# Editing a nanobody against a Roadblock/LAMTOR2 protein

The starting design is a nanobody that lies across the helices and a neighbouring strand of its target, a Roadblock/LAMTOR2 domain-containing protein from Acidobacteriota. None of these binders has been made or tested; all structures and binding effects are predictions.

Target sequence: MPFQYLLTNLMVDVPGAHGAIFLDPEGEFVEYVTRRSTPYELKVEGAYHGLLLRTAGRLLRGAKGGEVVEVAVAGSALKVISRRLKGGYYLVLVMEPMAPLGLARRAVERTAWALNQEIP

Starting nanobody: QVQLVESGGGLVQAGGSLRLSCAASGFTSSSNVMAWFRRAPGKEREFVAAINWNTGFTYYTDSVKGRFTISRDHAKNTVSLQMNSLRPEDTAVYYCARRVIYRDGSRDYGKDYWGQGTRVTVSA

Predicted structure:
Amino acid sequence: MPFQYLLTNLMVDVPGAHGAIFLDPEGEFVEYVTRRSTPYELKVEGAYHGLLLRTAGRLLRGAKGGEVVEVAVAGSALKVISRRLKGGYYLVLVMEPMAPLGLARRAVERTAWALNQEIP
Amino acid sequence: QVQLVESGGGLVQAGGSLRLSCAASGFTSSSNVMAWFRRAPGKEREFVAAINWNTGFTYYTDSVKGRFTISRDHAKNTVSLQMNSLRPEDTAVYYCARRVIYRDGSRDYGKDYWGQGTRVTVSA
């Protein structure tokens, strides 16, 4: 199944989703889907949330908490879920601050599973 | 078992309209995103539009925004694609697709289903 379709499923399953982006270990996008006028902000957010995932990973390992799986950031103007995929790839979902986090986390989990089936 | 059957394809002149229909059977109550894809000769299959069956939320690829409308009909178990202002570059085989979600233990999983496609030809 094409990556765009998997990301579109995520977008339509989460009320208030602004964009979804799938990135390689270097922070370069593989595919994205966005409701915003340009993809620039989503690409920048994707790269920065890769740094956030790495930082969270260091904190957890330092506290013997295992490997980071997922980070959620609830800002006053934006909500973001970032999830680690196999091979150092990662998925970032950007949404409205009032988007339902529990529903979004389950949708991200389903999408991550599907993306992992496509990563060599 | 889920079955998807597309109809409504044909030959139309540029600027014209067509309405595609996708009849779906074997639905489950899990997450139900239905979508249209298209494949032009010699090109990769590309996403066109999607709708969440339960919520009605939609998403469109940029090249069709404002020209194409995806809709659902609960009574007929169909998803339709109204295609207006058609261009020669819209020529493709159009496929209906659906992801069915199921739960295995504590995780959700998806399986994708495809129709056989319906051909749309837009002449200059």
């Amino acid at each position: 199944m094409p990556f765009q379709y998997l990301l579109t499923n995520l977008m339509v399953d989460v009320p208030g989703a602004h964009g979804a982006i799938f990135l390689d270990p270097e922070g370069e996008f593989v595919e994205y889907v966005t409701r915003r006028s340009t993809p620039y902000e989503l690409k920048v957010e994707g790269a920065y949330h890769g740094l956030l995932l790495r930082t969270a990973g260091r904190l957890l390992r330092g506290a013997k908490g295992g490997e980071v799986v997922e980070v959620a950031v609830a800002g006053s103007a934006l909500k973001v879920i970032s999830r680690r995929l196999k091979g150092g790839y990662y998925l970032v979902l950007v949404m409205e601050p009032m988007a339902p986090l529990g529903l979004a986390r389950r949708a991200v989990e389903r999408t991550a599973w599907a993306l992992n089936q496509e990563i060599p | 078992q889920v079955q998807l059957v597309e109809s409504g394809g044909g030959l139309v002149q540029a600027g014209g309209s067509l309405r595609l229909s996708c009849a779906a059977s074997g639905f489950t109550s899990s997450s139900n995103v239905m979508a249209w894809f298209r494949r032009a000769p010699g090109k990769e299959r590309e996403f066109v539009a999607a709708i969440n069956w339960n919520t009605g939320f939609t998403y469109y690829t940029d090249s069709v925004k404002g020209r194409f409308t995806i809709s659902r009909d609960h009574a007929k178990n169909t998803v339709s694609l109204q295609m207006n202002s058609l261009r020669p570059e819209d020529t493709a085989v159009y496929y209906c697709a659906r992801r069915v979600i199921y739960r295995d233990g504590s995780r959700d999983y998806g399986k994708d289903y495809w129709g056989q496609g319906t051909r749309v030809t837009v002449s200059a």

Numbering runs sequentially along each chain, without an antibody scheme. The nanobody's framework residues Phe37 and Phe47 cover target Pro2, Gln4, Tyr5 and Thr8, while CDR1 meets target Tyr5, Asn9 and Val12. CDR2 reaches the strand around target Thr34, and CDR3 spans from target Met1 to Arg110 and Trp113.

Each candidate is made from, and compared with, the best design so far, called the incumbent.

## R99Y/D112W

Q: What does R99Y/D112W do in CDR3?

A: It is predicted to weaken binding. In the incumbent, Arg99 rests on target Asn9 and Asp112 on target Met1. The aromatic replacements may be too bulky, but the candidate has no reliable pose to confirm this.

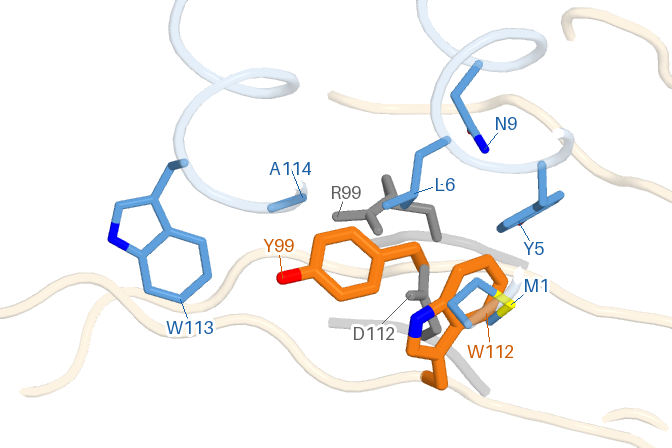
R99Y/D112W is overlaid on the incumbent's pose near target Met1 and Asn9, with old side chains gray, new ones orange and target residues blue. Here and below, any dashes link polar atoms that lie close in one sampled model; some don't hold up in repeat predictions, and the text doesn't count them.

## D108S/Y109F

Q: How does D108S/Y109F fare in CDR3?

A: Computed binding goes down. Binder Asp108 forms salt bridges with target Arg106 and Arg110, and binder Tyr109 lies against target Trp113. The edits remove a charge and a ring hydroxyl; with the new placement uncertain, either loss could matter.

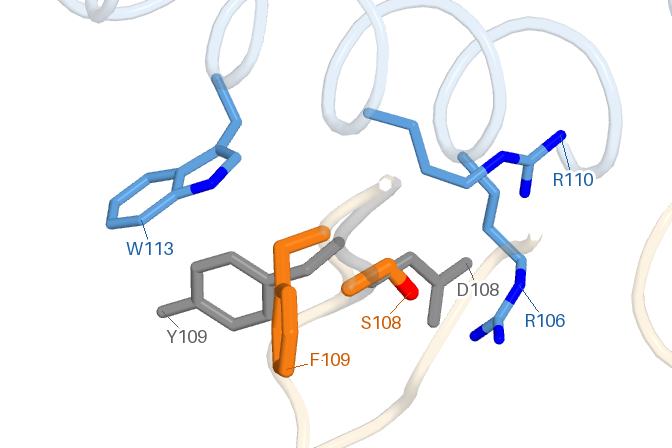
D108S/Y109F is shown beside target Arg106, Arg110 and Trp113.

## Y59E/I101Q

Q: What follows from the polar edits Y59E/I101Q?

A: Predicted binding weakens. In CDR2, Tyr59 covers target Thr8, Val33 and Arg35 and hydrogen-bonds to the Thr34 backbone, while CDR3's Ile101 leans on target Arg110. No dependable pose emerges, possibly because polar chains replace that packing poorly.

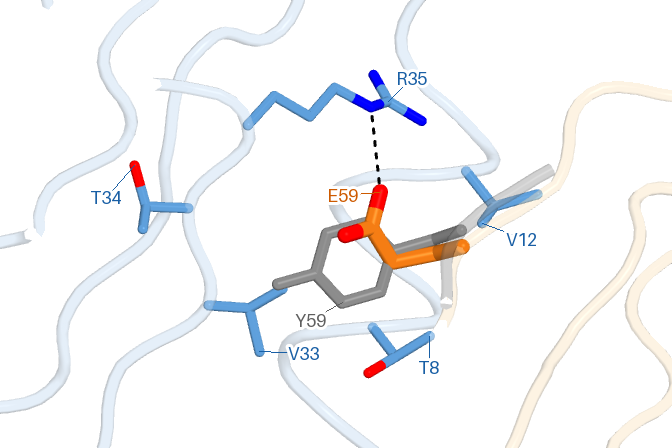
Y59E is shown with target Thr8, Val33, Thr34 and Arg35.

## D108Y/Y109I

Q: What happens with D108Y/Y109I in CDR3?

A: Computed binding goes up, and both edits are kept. Binder Tyr108 gives up aspartate's salt bridges, but hydrogen-bonds to target Glu109 and lies across Glu109, Arg110 and Trp113. Binder Ile109 only grazes that tryptophan, and binder Arg103 no longer sits near the like-charged target Arg106. Broader packing and less repulsion may both contribute.

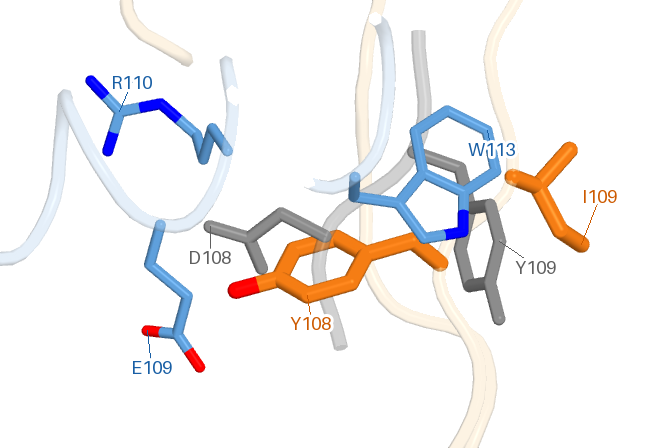
D108Y/Y109I is shown near target Glu109, Arg110 and Trp113, with the old binder overlaid on the new pose.

## S31T/Y108S

Q: How does the design respond to S31T/Y108S?

A: The pair is predicted to weaken binding. In the incumbent, CDR1's Ser31 hydrogen-bonds to target Asp13, and Tyr108 covers the patch around target Arg110. The added methyl group or the lost ring could be responsible, but the candidate's contacts are unresolved.

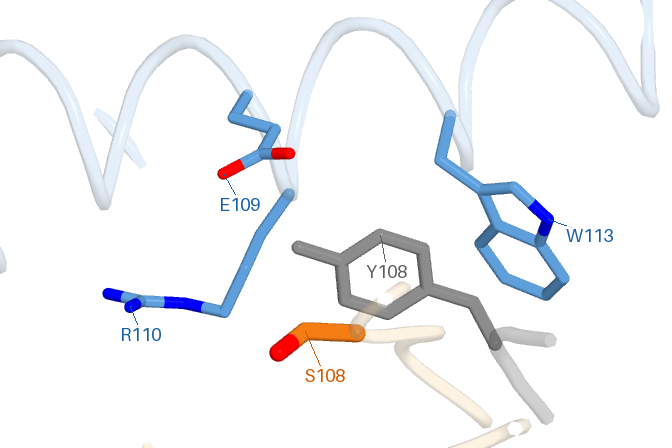
Y108S is overlaid on the incumbent's pose beside target Glu109, Arg110 and Trp113.

## F57Y/R99K

Q: What comes of the conservative pair F57Y/R99K?

A: It is predicted to strengthen binding and gives the new incumbent. In CDR2, Tyr57 keeps phenylalanine's contact with target Pro15 and adds Val12. In CDR3, Arg99 had come to touch target Tyr5 and Leu6, with a backbone hydrogen bond to Tyr5; Lys99 lies against target Met1 and Leu6. Either change in packing might explain the gain.

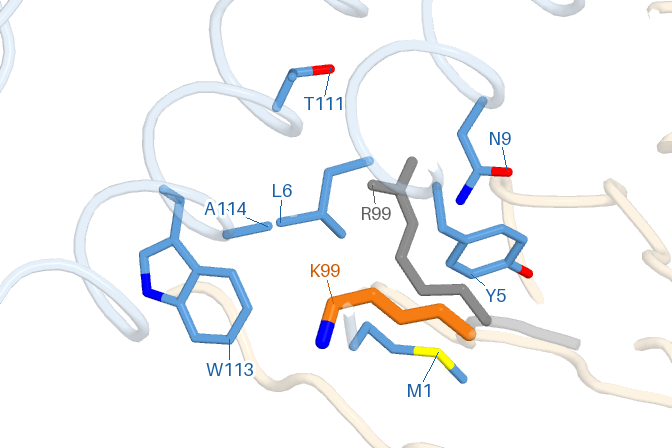
R99K is shown among target Met1, Tyr5, Leu6 and Asn9.

## Y57F/Y108D

Q: What if Y57F/Y108D restores two starting residues?

A: Computed binding drops sharply, leaving no trustworthy pose. Binder Tyr57 loses its hydroxyl beside target Val12 and Pro15, and binder Tyr108 loses its ring. Aspartate might sit poorly near target Glu109, although the starting design accommodates it.

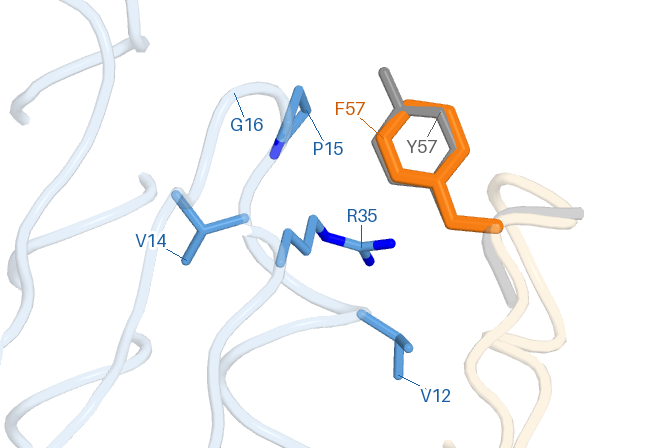
Y57F is overlaid on the incumbent's pose near target Val12 and Pro15.

## R98M/G110I

Q: How does R98M/G110I play out in CDR3?

A: Predicted binding is much weaker. Binder Arg98 only brushes target Met1 and Tyr5, as binder Gly110 does target Trp113. Such light contacts do not explain the result, and the new ones are unknown; the loop's shape may be disturbed.

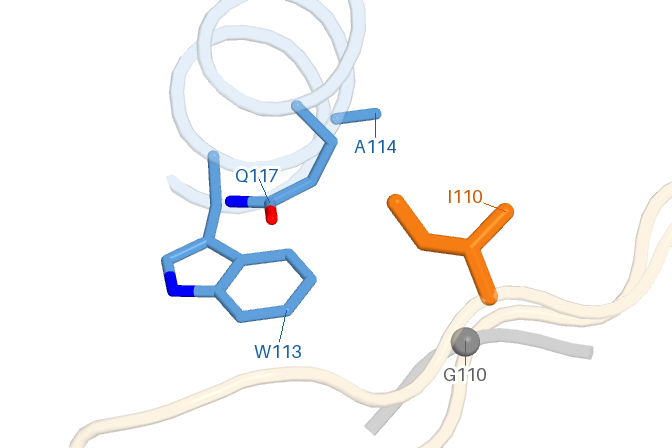
G110I is shown beside target Trp113, Ala114 and Gln117.

## Y59S/K99Y

Q: What is the effect of Y59S/K99Y?

A: Computed binding goes far down. Serine is probably too short to replace binder Tyr59 against target Thr8, Val33 and Thr34, and a rigid ring may not fit where binder Lys99 meets target Met1 and Leu6. The candidate cannot be placed reliably.

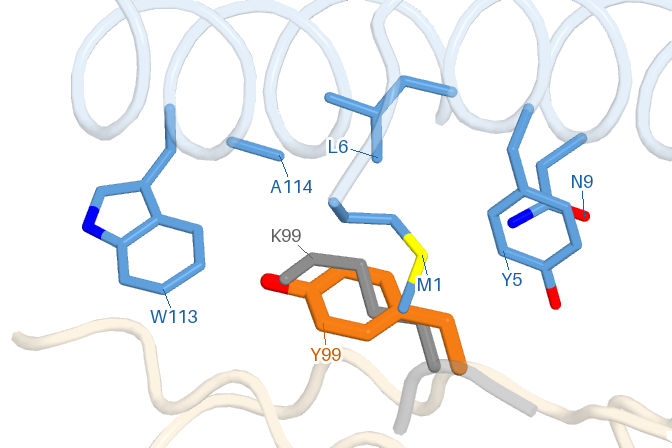
K99Y is shown with target Met1, Tyr5 and Leu6.

## Y108I/G110M

Q: Where does the hydrophobic pair Y108I/G110M lead?

A: It is predicted to weaken binding greatly. Isoleucine cannot make binder Tyr108's hydrogen bond to target Glu109, and methionine adds bulk where binder Gly110 skims target Trp113. Without a settled pose, crowding is only a possible cause.

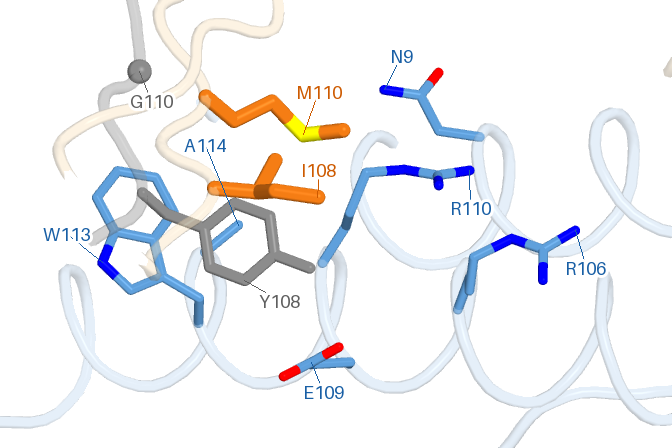
Y108I/G110M is overlaid on the incumbent's pose near target Glu109, Arg110 and Trp113.

## A35L/R103E

Q: What does A35L/R103E do in CDR1 and CDR3?

A: Computed binding goes down. Binder Leu35 keeps alanine's contact with target Tyr5 and adds Thr8, while the charge reversal swaps a salt bridge with target Glu109 for one with Arg106. Binder Tyr57 also gains target Arg35. However, binder Phe37 leaves target Pro2, and binder Lys99 and Asp112 leave target Met1, losses that may outweigh the gains.

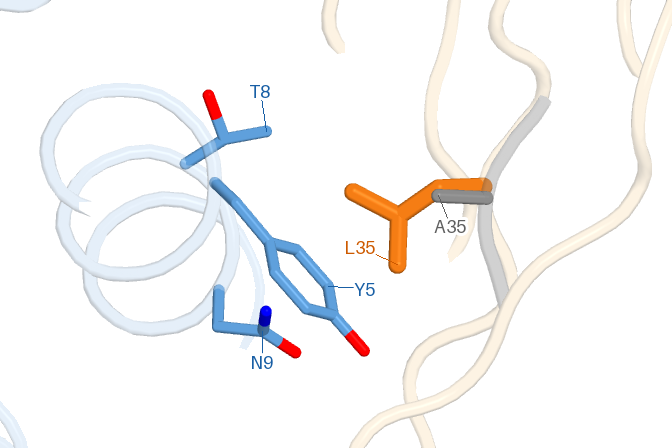
A35L is shown against target Tyr5, Thr8 and Asn9.

## I101D/D112Y

Q: How does I101D/D112Y fare in CDR3?

A: Predicted binding falls steeply, and the pose is uncertain. Binder Ile101 offers a nonpolar surface to target Arg110 and Trp113, which aspartate would probably replace poorly. Tyrosine may also fit badly where binder Asp112 touches target Met1.

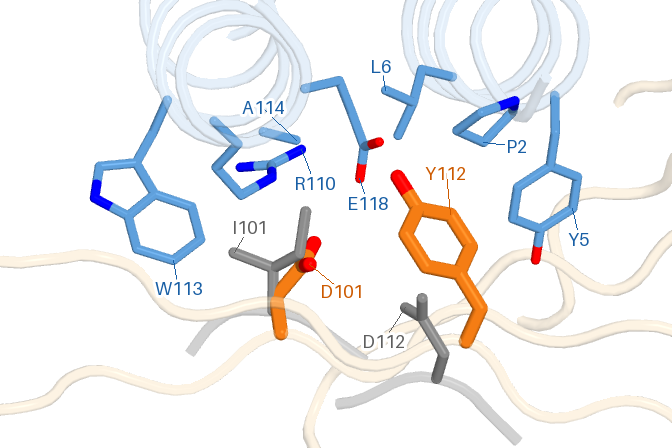
I101D/D112Y is shown near target Pro2, Tyr5, Arg110 and Trp113.

## Y57F/Y59T/Y108L/I109L

Q: What happens when Y57F/Y59T/Y108L/I109L alters CDR2 and CDR3 together?

A: Much weaker binding is predicted, with no clear placement. The candidate gives up the tyrosines facing target Pro15, Thr34 and Glu109, and changes Ile109 at the edge of target Trp113. Lost hydrogen bonds and ring packing are plausible causes, but no edit can be singled out.

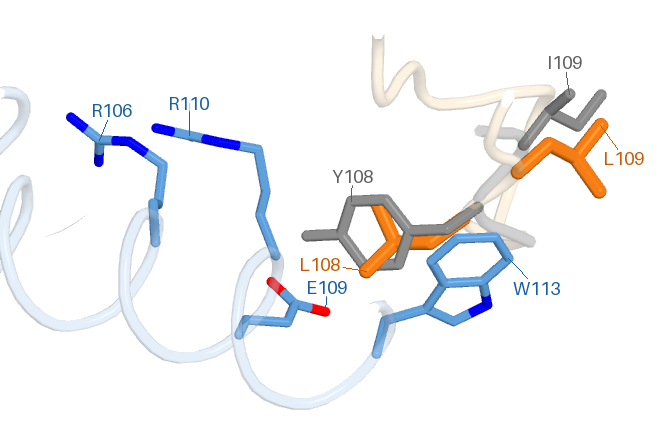
Y108L/I109L is shown beside target Glu109, Arg110 and Trp113.

## N32D/K99R/Y108S/D112L

Q: What happens when N32D/K99R/Y108S/D112L alters CDR1 and CDR3 together?

A: Computed binding goes up greatly, and all four edits enter the incumbent. Binder Arg99 leaves lysine's contacts with target Met1 and Leu6 to hydrogen-bond with target Asn9 and form a salt bridge with Asp13, though it approaches the like-charged target Arg110. Binder Leu112 covers target Met1 and Tyr5, where aspartate met only Met1. Binder Ser108 trades tyrosine's contacts for a hydrogen bond to target Arg110, and binder position 32 makes no lasting contact before or after.

Elsewhere, binder Tyr59, Thr61 and Arg107 gain target Met11, Gln4 and Trp113, respectively, while binder Val33, Ala35 and Ile101 lose target Asn9, Tyr5 and Trp113. Leucine plausibly suits its nonpolar neighbours better than aspartate does. Still, Y108S was part of an earlier loss and R99K part of an earlier gain, so the benefit may depend on the combination.

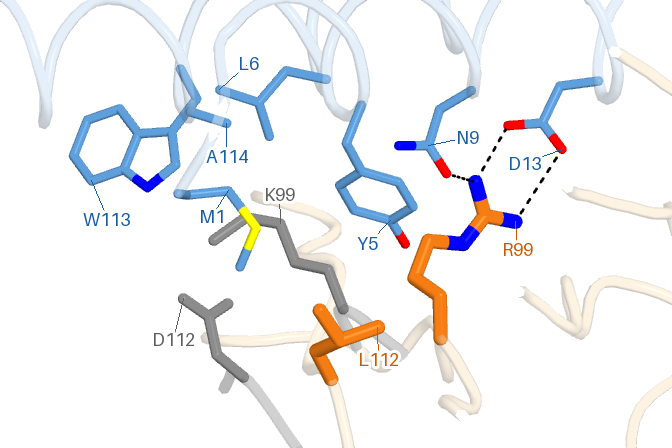
K99R/D112L is shown with target Met1, Tyr5, Asn9 and Asp13.

## V33W/L112M

Q: What comes of V33W/L112M?

A: It is predicted to weaken binding severely. CDR1's Val33 sits against target Val12, where tryptophan may be too large, and methionine may match target Met1 and Tyr5 less well than binder Leu112. The new contacts cannot be established.

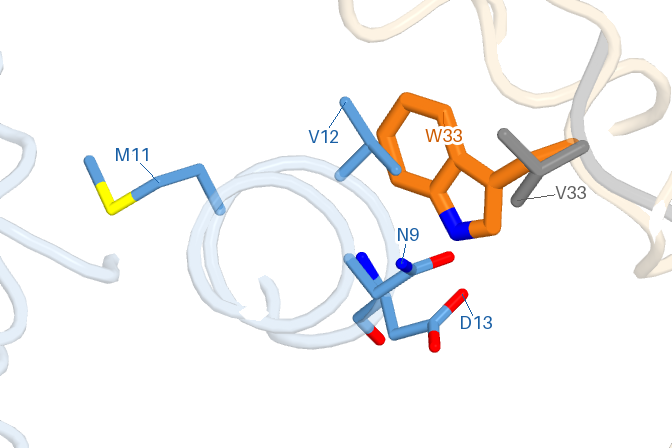
V33W is overlaid on the incumbent's pose near target Asn9, Val12 and Asp13.

## Y59N/R99H

Q: How does the design respond to Y59N/R99H?

A: Computed binding plunges, without a convincing pose. Asparagine probably cannot span target Thr8, Met11, Val33 and Thr34 as binder Tyr59 does. Histidine, shorter and mostly neutral, is unlikely to preserve binder Arg99's salt bridge with target Asp13.

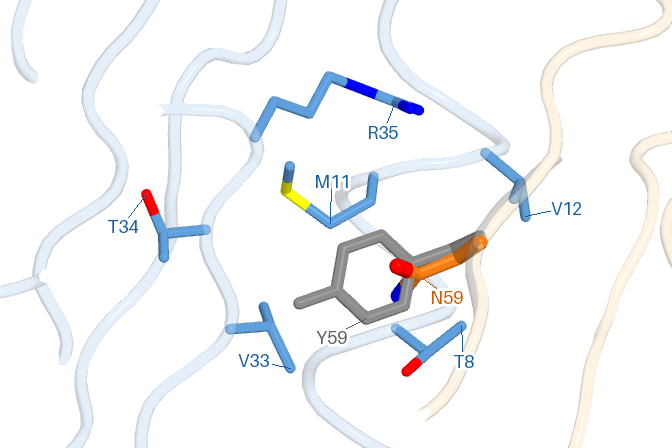
Y59N is overlaid on the incumbent's pose beside target Thr8, Met11, Val33 and Thr34.

## I101L/R107D

Q: What does I101L/R107D do in CDR3?

A: Predicted binding goes far down. In the incumbent, Ile101 rests on target Arg110 and Arg107 on target Trp113. Leucine changes the branching, and aspartate lacks arginine's long, positive side chain, which suits an aromatic ring. Either could matter, though the candidate's placement is unresolved.

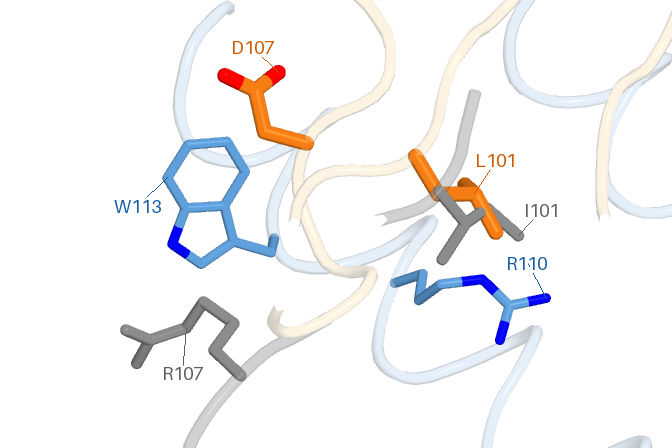
I101L/R107D is shown with target Arg110 and Trp113.

## The resulting design

The best design carries N32D/F57Y/D108S/Y109I/D112L, with position 99 back at arginine. It has a confidently modelled interface and is predicted to bind far more strongly than the start.

Final nanobody: QVQLVESGGGLVQAGGSLRLSCAASGFTSSSDVMAWFRRAPGKEREFVAAINWNTGYTYYTDSVKGRFTISRDHAKNTVSLQMNSLRPEDTAVYYCARRVIYRDGSRSIGKLYWGQGTRVTVSA

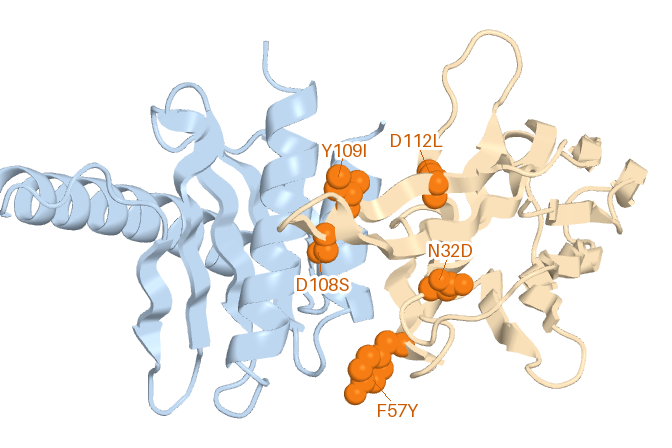
The whole complex shows the target in pale blue and the binder in pale orange, with side chains that differ from the start as orange spheres.

## What this target wants from a binder

The predictions favor aromatic and nonpolar cover along the target's first helix and its surroundings: binder Phe37 and Phe47 around target Tyr5, binder Leu112 on target Met1 and Tyr5, and binder Val33 and Tyr57 on target Val12. Binder Tyr59 links that helix to the strand, and every candidate replacing it loses computed binding, though always alongside other edits.

Polar contacts complete the interface. Binder Asn52, Thr58 and Thr61 hydrogen-bond to target Val12, Arg35 and Gln4, respectively, and a long, positive binder Arg99 reaches target Asn9 and Asp13. Target Arg110 takes packing from binder Ile101 and a hydrogen bond from Ser108, while target Trp113 takes binder Arg107. Tyrosine or serine can serve at binder position 108, depending on the surrounding edits.

With the caution that no edit appears alone, the predictions argue against rings at binder position 99, extra bulk at 33, 35 and 110, polar side chains at 101, aspartate at 107, and new contacts that come at the expense of target Met1 and Pro2.